Designing a minibinder against the fimbrin calponin-homology domain

The binder covers a mostly helical patch of the calponin-homology domain of Dictyostelium discoideum fimbrin, where nonpolar side chains lie among asparagines and charged residues. Every structure and binding outcome here comes from computation, and none from measurement.

Target sequence: DEEKVAYIDWINNCLAKDVDLKSRLPIPEDGDKFFAACNDGLLLCKLINDAVPDTIDERVLNKKNLNAFRINENQVLCINSAKAIGCNVVNIGAGDLVEGRAHLIMGLTWQIIKIGL

Starting binder, 73 residues: QDPLEDQRIEAYRSFLARVENLPRLTEPEFEALQEAYQHAERLARVSDDPEDREPLAEILRRLEERLAARRAQ

Co-folded model of the target and the binder:
């Protein structure tokens, strides 16, 4: 939980001005709300771009009128982009992110944050 | 190879894996499946990459089968 709170605080600070995330930021620290906030792929894609600017062309992110297909597109992009900047994603798939698998999201989030330091 | 086209093919396959494992689709999931089919069909029509021809045909066949299965329910 301490790691989760630290990651949430980092994200809330780094992405505070992002216009596409206004409705979900700041992310609450309680419960599973962080993992739910990752479900559509936008949060972690934005975090990747914060860590390594211009990794993801934001024009290809699905931001509105999301459905299961459009969410899946975002999450595949998230995984591939994380790999491209040096994250180890061998055990992480788009389905895991959509389902909010806590330990996988935590591990990926840490790797992205570490790259951005 | 066109990196954007490869990305979409991967996304179609990932989406199919999910919807093929669902015994029933909700109405929003069915609508998403219809959208996926329309987008894959458009890509297959305009794609000029011969390496993508077989993957896109596979994707379209699987999307059609899942659509047909949902309509039969």
């Amino acid at each position: 939980d301490e790691e989760k709170v630290a990651y949430i605080d980092w994200i809330n600070n780094c992405l505070a001005k992002d216009v596409d995330l206004k409705s979900r930021l700041p992310i609450p620290e309680d419960g599973d709300k962080f993992f739910a906030a990752c479900n559509d792929g936008l949060l972690l894609c934005k975090l990747i771009n914060d860590a390594v600017p211009d990794t993801i062309d934001e024009r290809v992110l699905n931001k509105k009128n999301l459905n299961a297909f459009r969410i899946n597109e975002n999450q595949v992009l998230c995984i591939n982009s994380a790999k491209a900047i040096g994250c180890n994603v061998v055990n992480i798939g788009a389905g895991d992110l959509v389902e909010g698998r806590a330990h996988l999201i935590m591990g990926l989030t840490w790797q992205i944050i570490k790259i951005g330091l | 190879q066109d990196p954007l086209e490869d990305q979409r093919i991967e996304a179609y396959r990932s989406f199919l894996a999910r919807v093929e494992n669902l015994p029933r689709l909700t109405e929003p999931e069915f609508e998403a499946l219809q959208e996926a089919y329309q987008h894959a069909e458009r890509l297959a029509r305009v794609s000029d990459d011969p390496e993508d021809r077989e993957p896109l045909a596979e994707i379209l066949r699987r999307l059609e089968e899942r659509l047909a299965a949902r309509r039969a329910q």

The binder meets this patch with its first two helices. Each mutant is made from the current lead, the best design so far, and compared with it. Substitutions are always in the binder.

Problem: Say whether F15L with E35Q raises predicted binding.

Solution: It doesn't; it lowers it sharply. In the starting design, F15 on helix 1 rests against target A68, F69 and N72, while E35 on helix 2 hydrogen-bonds to target N67 and forms a salt bridge with R70. The mutant cannot be placed reliably. Losing the aromatic ring, the negative charge or both could be responsible.

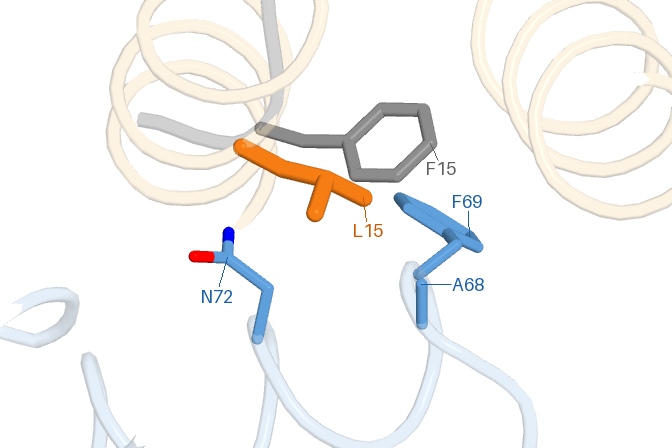
F15L overlaid on the earlier pose near target A68, F69 and N72, with the old side chain gray, the new one orange and target residues blue. These views use one predicted model apiece and draw its polar contacts as dashes; the text follows the consensus of the predictions, so the two can differ.

Problem: What is the predicted effect of R8Y, E10D, F15A and E35K on binding?

Solution: Strongly negative, with no dependable bound arrangement. In the current lead, R8 only grazes target E73, while E10 touches target V76 and hydrogen-bonds to N80. Alanine removes the binder's F15 ring, and lysine at 35 would bring a positive charge near target R70. Both are plausible costs, but neither is isolated.

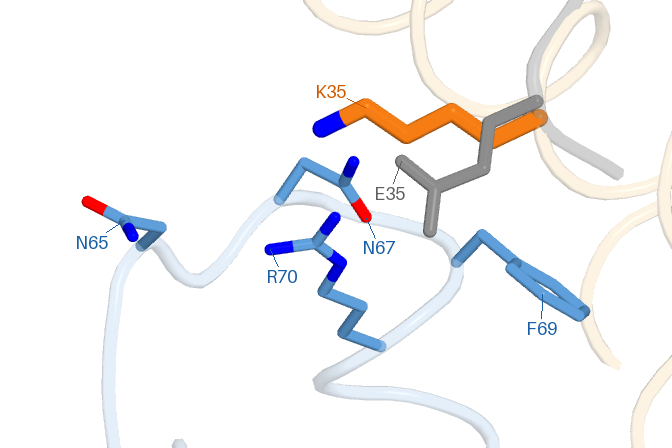
E35K overlaid on the earlier pose near target N65, N67, F69 and R70.

Problem: Is predicted binding weaker or stronger with A11S?

Solution: Stronger, and this mutant becomes the current lead. On helix 1, A11 makes a backbone hydrogen bond to target N72 and touches E73. Serine adds a small hydroxyl and keeps that bond, though not the E73 contact in this model. The contacts don't explain the gain.

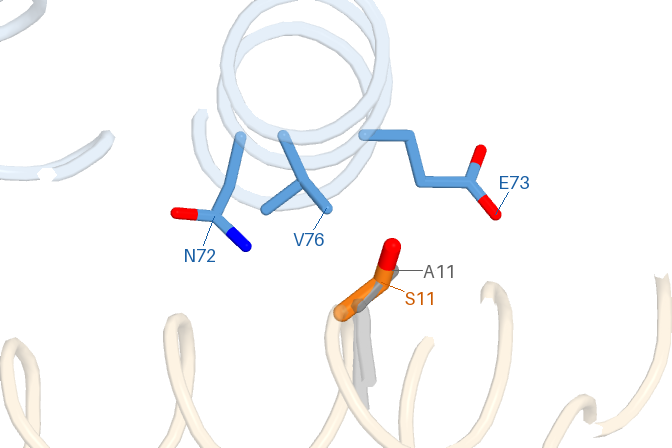
A11S beside target N72, E73 and V76.

Problem: Say whether E10A, S14D, F15N and A32K together raise predicted binding.

Solution: They don't; they lower it greatly, leaving the binder's position uncertain. The current lead's E10 and S14 hydrogen-bond to target N80 and N72 respectively, F15 meets target A68, F69 and N72, and A32 lies against target N67 and A68. Charge, size and polarity change at once across both helices, so no single substitution takes the blame.

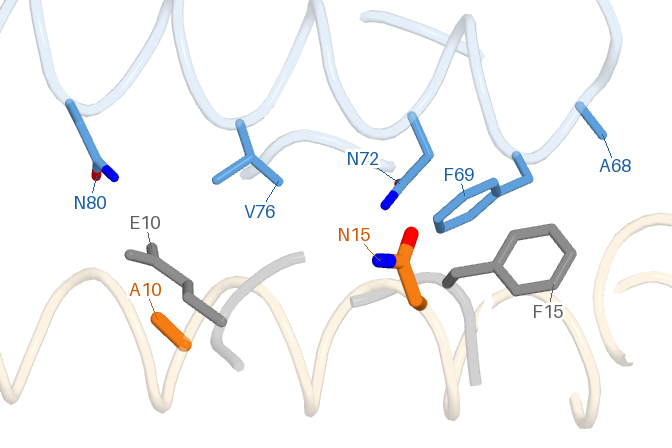
F15N and E10A overlaid on the earlier pose near target A68, F69, N72, V76 and N80.

Problem: What effect are Q7M, E10K, A32S and E35R expected to have on binding?

Solution: A large negative one, and no credible complex emerges. Binder Q7 lies against target L77 in the current lead, and A32 against target N67 and A68. The other substitutions reverse charges, with arginine at 35 replacing the acid paired with target R70. Repulsion there may contribute.

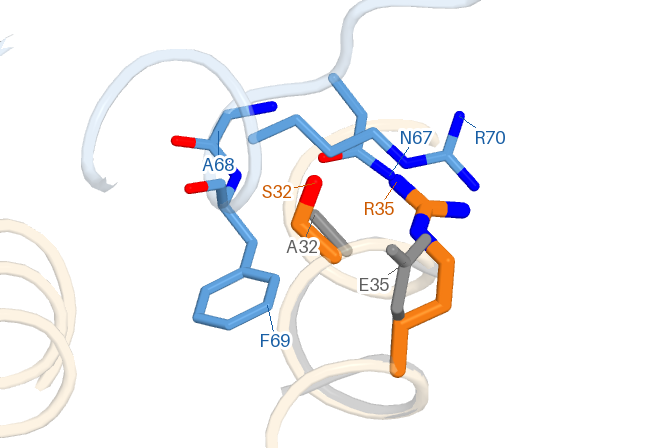
E35R and A32S overlaid on the earlier pose near target N67, A68, F69 and R70.

Problem: Weaker or stronger in the model: the binder with A36G and H39M?

Solution: Much weaker. A36 and H39, about a turn apart on helix 2, both touch target F69, whereas the mutant has no trustworthy placement. Glycine removes a methyl group and tends to loosen helices, and methionine replaces a ring with a flexible chain. This pairing cannot separate their effects.

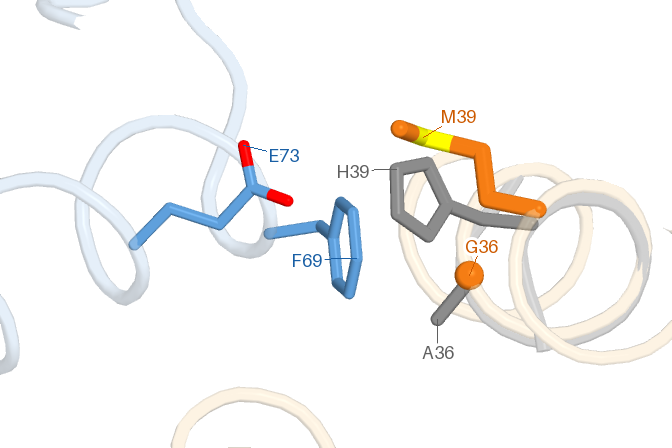
H39M and A36G beside target F69 and E73.

Problem: Say whether R18E raises computed binding.

Solution: It doesn't; binding is flat, and the current lead stays. R18 on helix 1 leans on target V98, while glutamate instead hydrogen-bonds to target N72. Binder S11 loses its bond to N72, and binder A32 loses touch with target A68, so gains and losses may cancel.

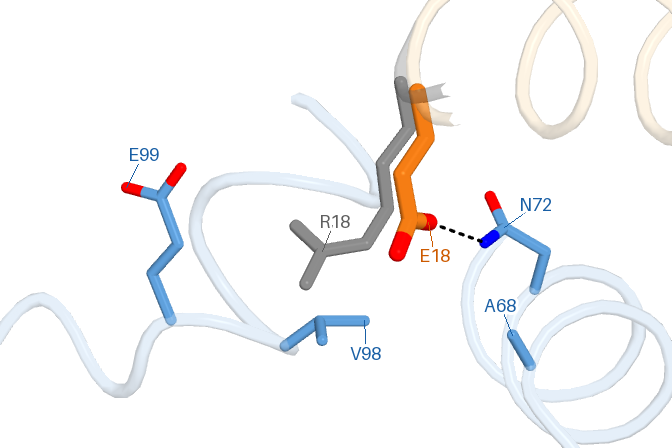
R18E beside target A68, N72, V98 and E99.

Problem: What is the predicted effect of Q7H and Y12L on binding?

Solution: Positive, and both enter the current lead. On helix 1, histidine keeps glutamine's contact with target L77 and also reaches V76, while leucine preserves tyrosine's contact with target F69. Binder R8 gains a salt bridge to target E73. The histidine ring may cover the nonpolar patch more fully, but either substitution could supply the benefit.

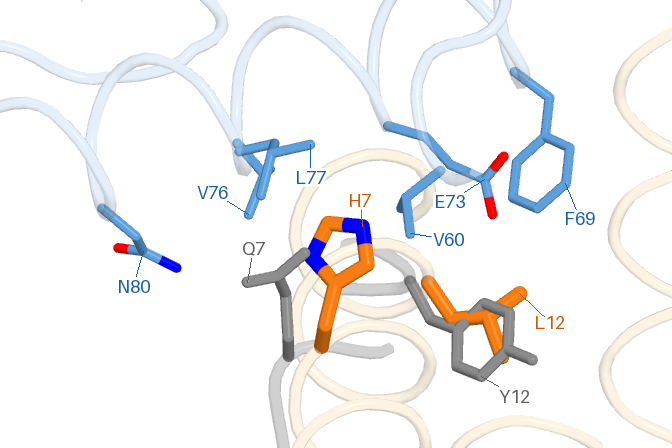
Q7H and Y12L beside target V60, F69, E73, V76, L77 and N80.

Problem: Is modelled binding weaker or stronger with A36G alone?

Solution: Weaker. Alanine's methyl group sits against target F69, which glycine scarcely reaches. Lost nonpolar contact is a likely cause, perhaps along with a more flexible helix 2. The current lead keeps A36.

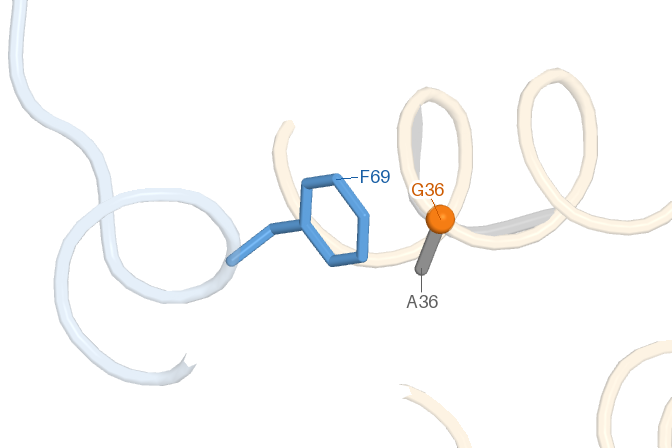
A36G beside target F69.

Problem: Say whether H39M alone raises predicted binding.

Solution: It doesn't; binding is about level, so H39 stays. Methionine lies against target F69 as histidine does, and binder H7 picks up a contact with target E73. This suggests that glycine is the more harmful half of the earlier A36G and H39M pair, although that mutant comes from a different lead.

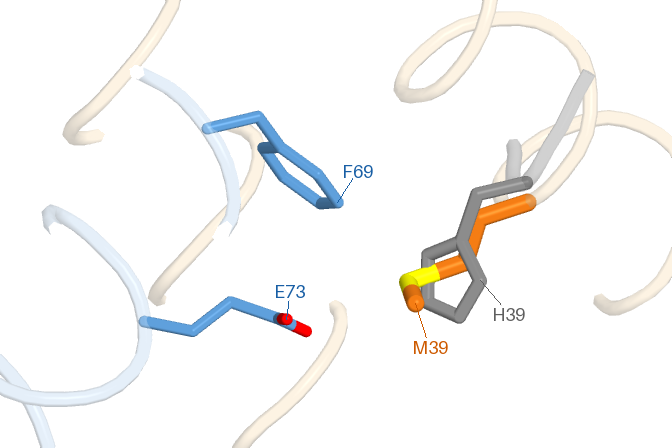
H39M beside target F69 and E73.

Problem: What is the computed effect of L4I and R18F on binding?

Solution: Strongly negative. L4, early in helix 1, touches target V60, but isoleucine, which branches closer to the backbone, finds no lasting contact. The current lead's R18 meets target V98 and forms a salt bridge with E99, whereas phenylalanine only brushes target A68. The binder also loses R8's salt bridge and S11's backbone hydrogen bond. Either substitution could lie behind those wider losses.

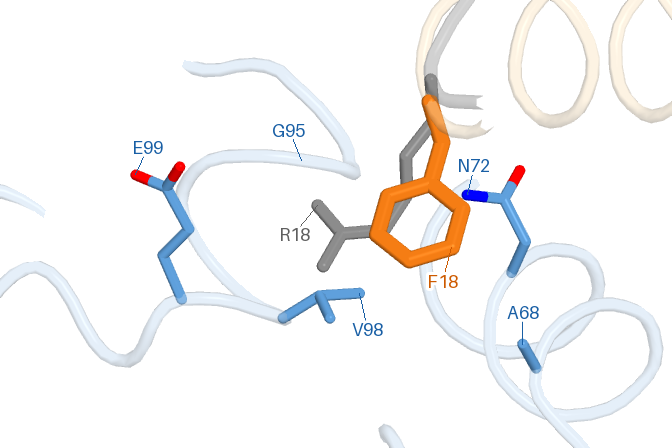
R18F beside target A68, N72, G95, V98 and E99.

Problem: Weaker or stronger, as predicted: the binder with E35D?

Solution: Neither, and E35 stays. The shorter acid keeps the hydrogen bond to target N67 and the salt bridge with R70. It gives up glutamate's contact with target F69, while binder H39 gains a hydrogen bond to target E73. Either acid appears able to serve here.

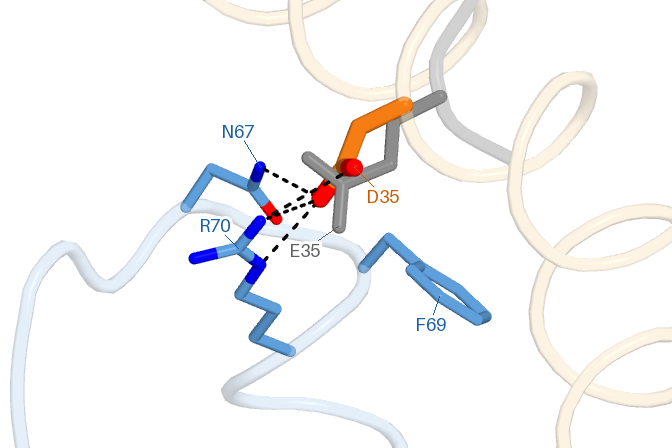
E35D beside target N67, F69 and R70.

Problem: Say whether E10K with F15Y raises modelled binding.

Solution: It doesn't; it lowers it. Lysine loses glutamate's contact with target V76 and its hydrogen bond to N80, which it merely skims. Tyrosine retains the ring's contacts with target A68, F69 and N72, though binder A32 parts from A68. The visible losses point toward position 10, but tyrosine's added hydroxyl is not cleared.

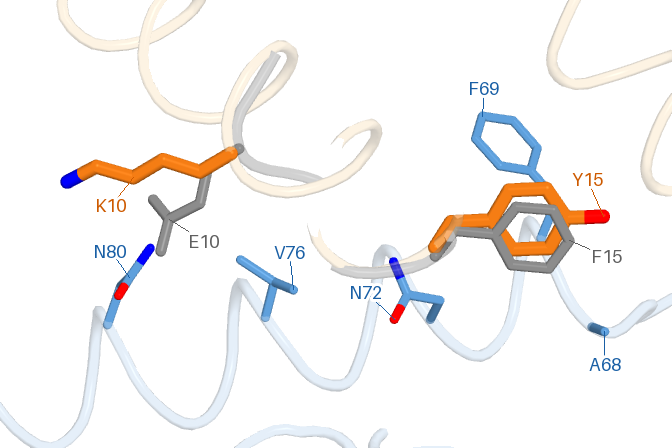
F15Y and E10K beside target A68, F69, N72, V76 and N80.

Problem: What effect on binding is predicted for E10V and S14L?

Solution: A severe drop, with no convincing fit to the target. The current lead's E10 and S14 hydrogen-bond to target N80 and N72 respectively. Valine and leucine side chains cannot make such bonds, so they may leave those amides without partners, and leucine may also crowd the site.

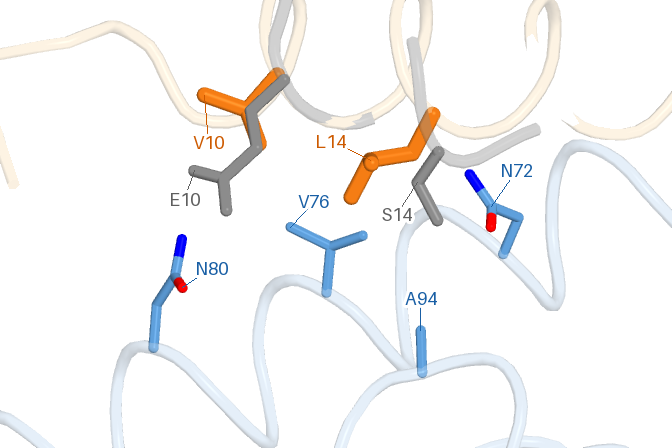
E10V and S14L beside target N72, V76, N80 and A94.

Problem: Is the binder with R18H expected to be weaker or stronger?

Solution: Neither, so the current lead stands. Histidine gives up arginine's contact with target V98 and its salt bridge with E99, and settles on nothing in their place. Together with R18E, this suggests that those contacts add little, as is common for salt bridges exposed to water.

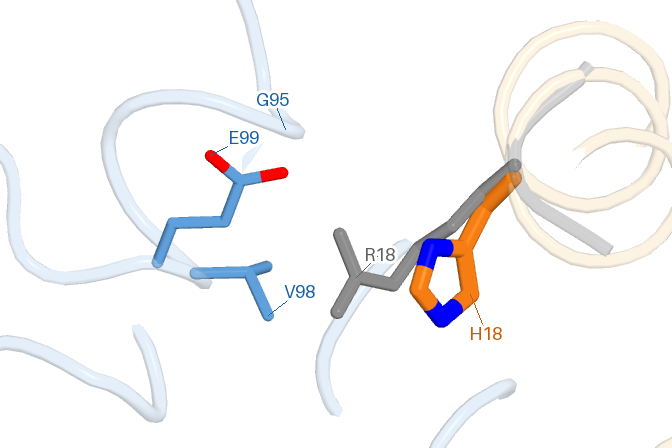
R18H beside target G95, V98 and E99.

Problem: Say whether H7V with S11M raises predicted binding.

Solution: It doesn't; it lowers it steeply, and the complex is no longer well defined. Binder H7 covers target V76 and L77, while S11 touches target E73 in the current lead and makes the backbone hydrogen bond to N72. Valine may be too short for its site, or methionine too large for a close approach between helices.

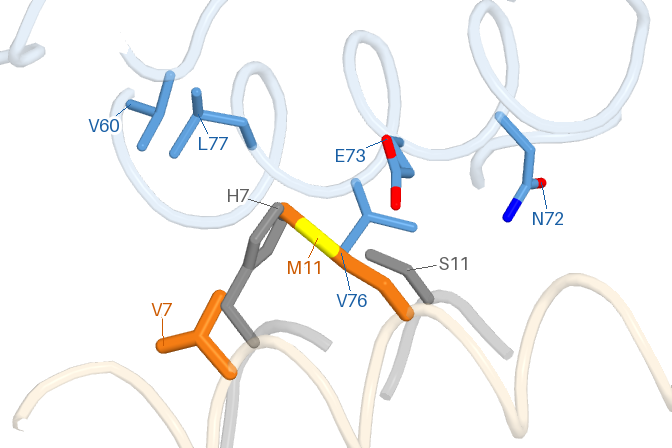
S11M and H7V beside target V60, N72, E73, V76 and L77.

Problem: What is the modelled effect of E10D, R18F, H39M and D52N on binding?

Solution: Positive, and all four pass into the current lead. Aspartate keeps the hydrogen bond to target N80 but leaves V76. F18 trades target V98 and E99 for a faint touch on A68, and M39 maintains contact with target F69. Position 52, on helix 3, has no persistent target contact before or after. Binder H7 gains contact with target E73 as R8 loses its salt bridge there.

These contacts offer no clear explanation, and no one substitution earns the credit. Since R18F is tolerated here, L4I becomes the likelier cause of their earlier joint loss.

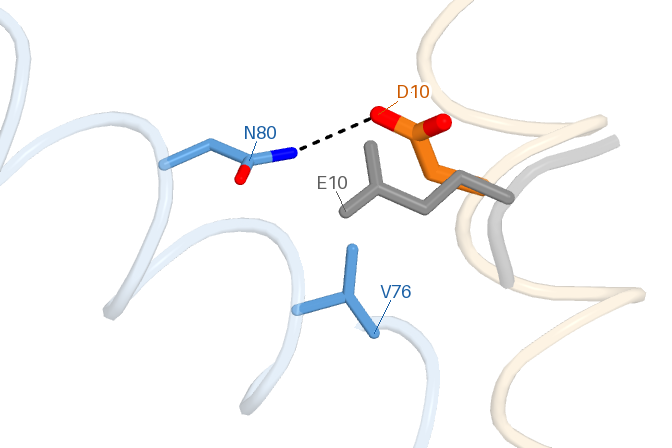
E10D beside target V76 and N80.

Problem: Is computed binding weaker or stronger with S11D and A32G?

Solution: Far weaker. Serine touches target E73, and aspartate, while also reaching target F69, puts a negative charge close to that acid. On helix 2, glycine reduces alanine's contact with target N67 to glancing touches. Binder L4 leaves target V60 and H7 leaves target E73 and V76, while F18 gains target V98 and E99 and binder P28 gains a backbone hydrogen bond with target A68. Repulsion may be shifting helix 1, though glycine could contribute.

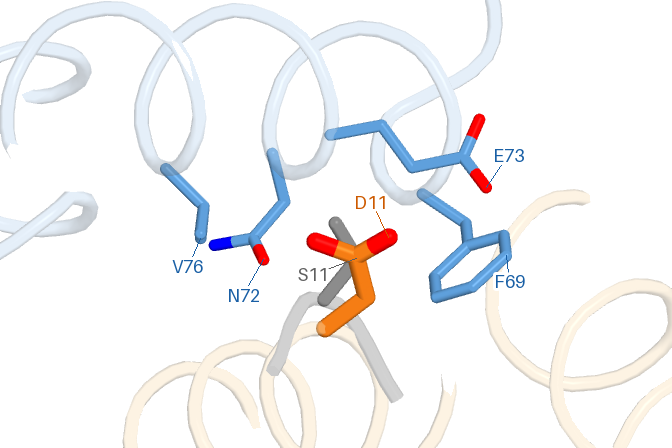
S11D beside target F69, N72, E73 and V76.

Problem: Say whether D10Q with S14K raises predicted binding.

Solution: It doesn't; it lowers it heavily, and the binder has no reliable placement. D10 and S14 hydrogen-bond to target N80 and N72 respectively in the current lead. Both replacements can form hydrogen bonds, but they are longer and make the helix face more positive, so polarity alone seems insufficient.

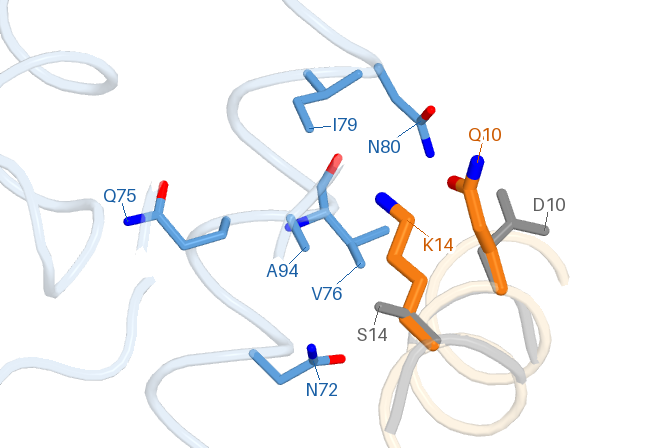
S14K and D10Q overlaid on the earlier pose near target N72, Q75, V76, I79, N80 and A94.

The best design overall carries Q7H, E10D, A11S, Y12L, R18F, H39M and D52N. It is predicted to bind far better than the starting design, and its interface is modelled with confidence.

Final sequence: QDPLEDHRIDSLRSFLAFVENLPRLTEPEFEALQEAYQMAERLARVSDDPENREPLAEILRRLEERLAARRAQ

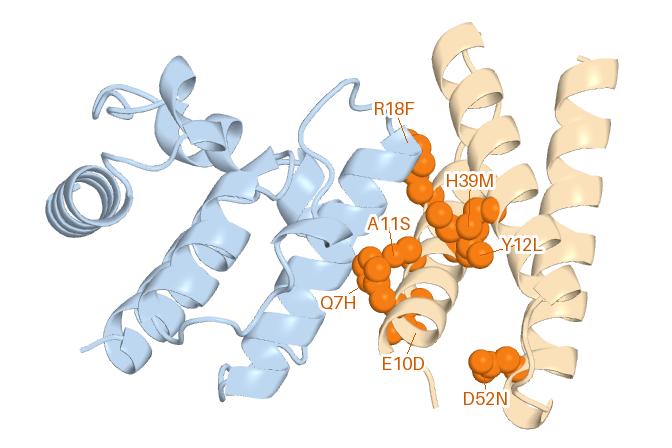
The whole final complex, with the target pale blue, the binder pale orange and side chains that differ from the start as orange spheres.

The predictions favor a binder that surrounds target F69 with nonpolar side chains: L12 and an aromatic F15 from helix 1, and A36 and M39 from helix 2. Histidine serves about equally at 39, while glycine at 36 is a liability. Every mutant that replaces F15 fares worse, although each has other substitutions too. Nearby, the predictions favor an acid at binder position 35, either glutamate or aspartate, for target N67 and R70, and a small alanine at 32.

Along helix 1, the favored design puts leucine at 4 against target V60 and histidine at 7 across target E73, V76 and L77. An acid at 10 hydrogen-bonds to target N80, and small serines at 11 and 14 meet target E73 and N72. Binder position 18 accepts varied side chains. On the less direct evidence of combined substitutions, the predictions favor avoiding positive charge at 10 and 35, bulk or negative charge at 11 and 14, and branching close to the backbone at 4 and 7.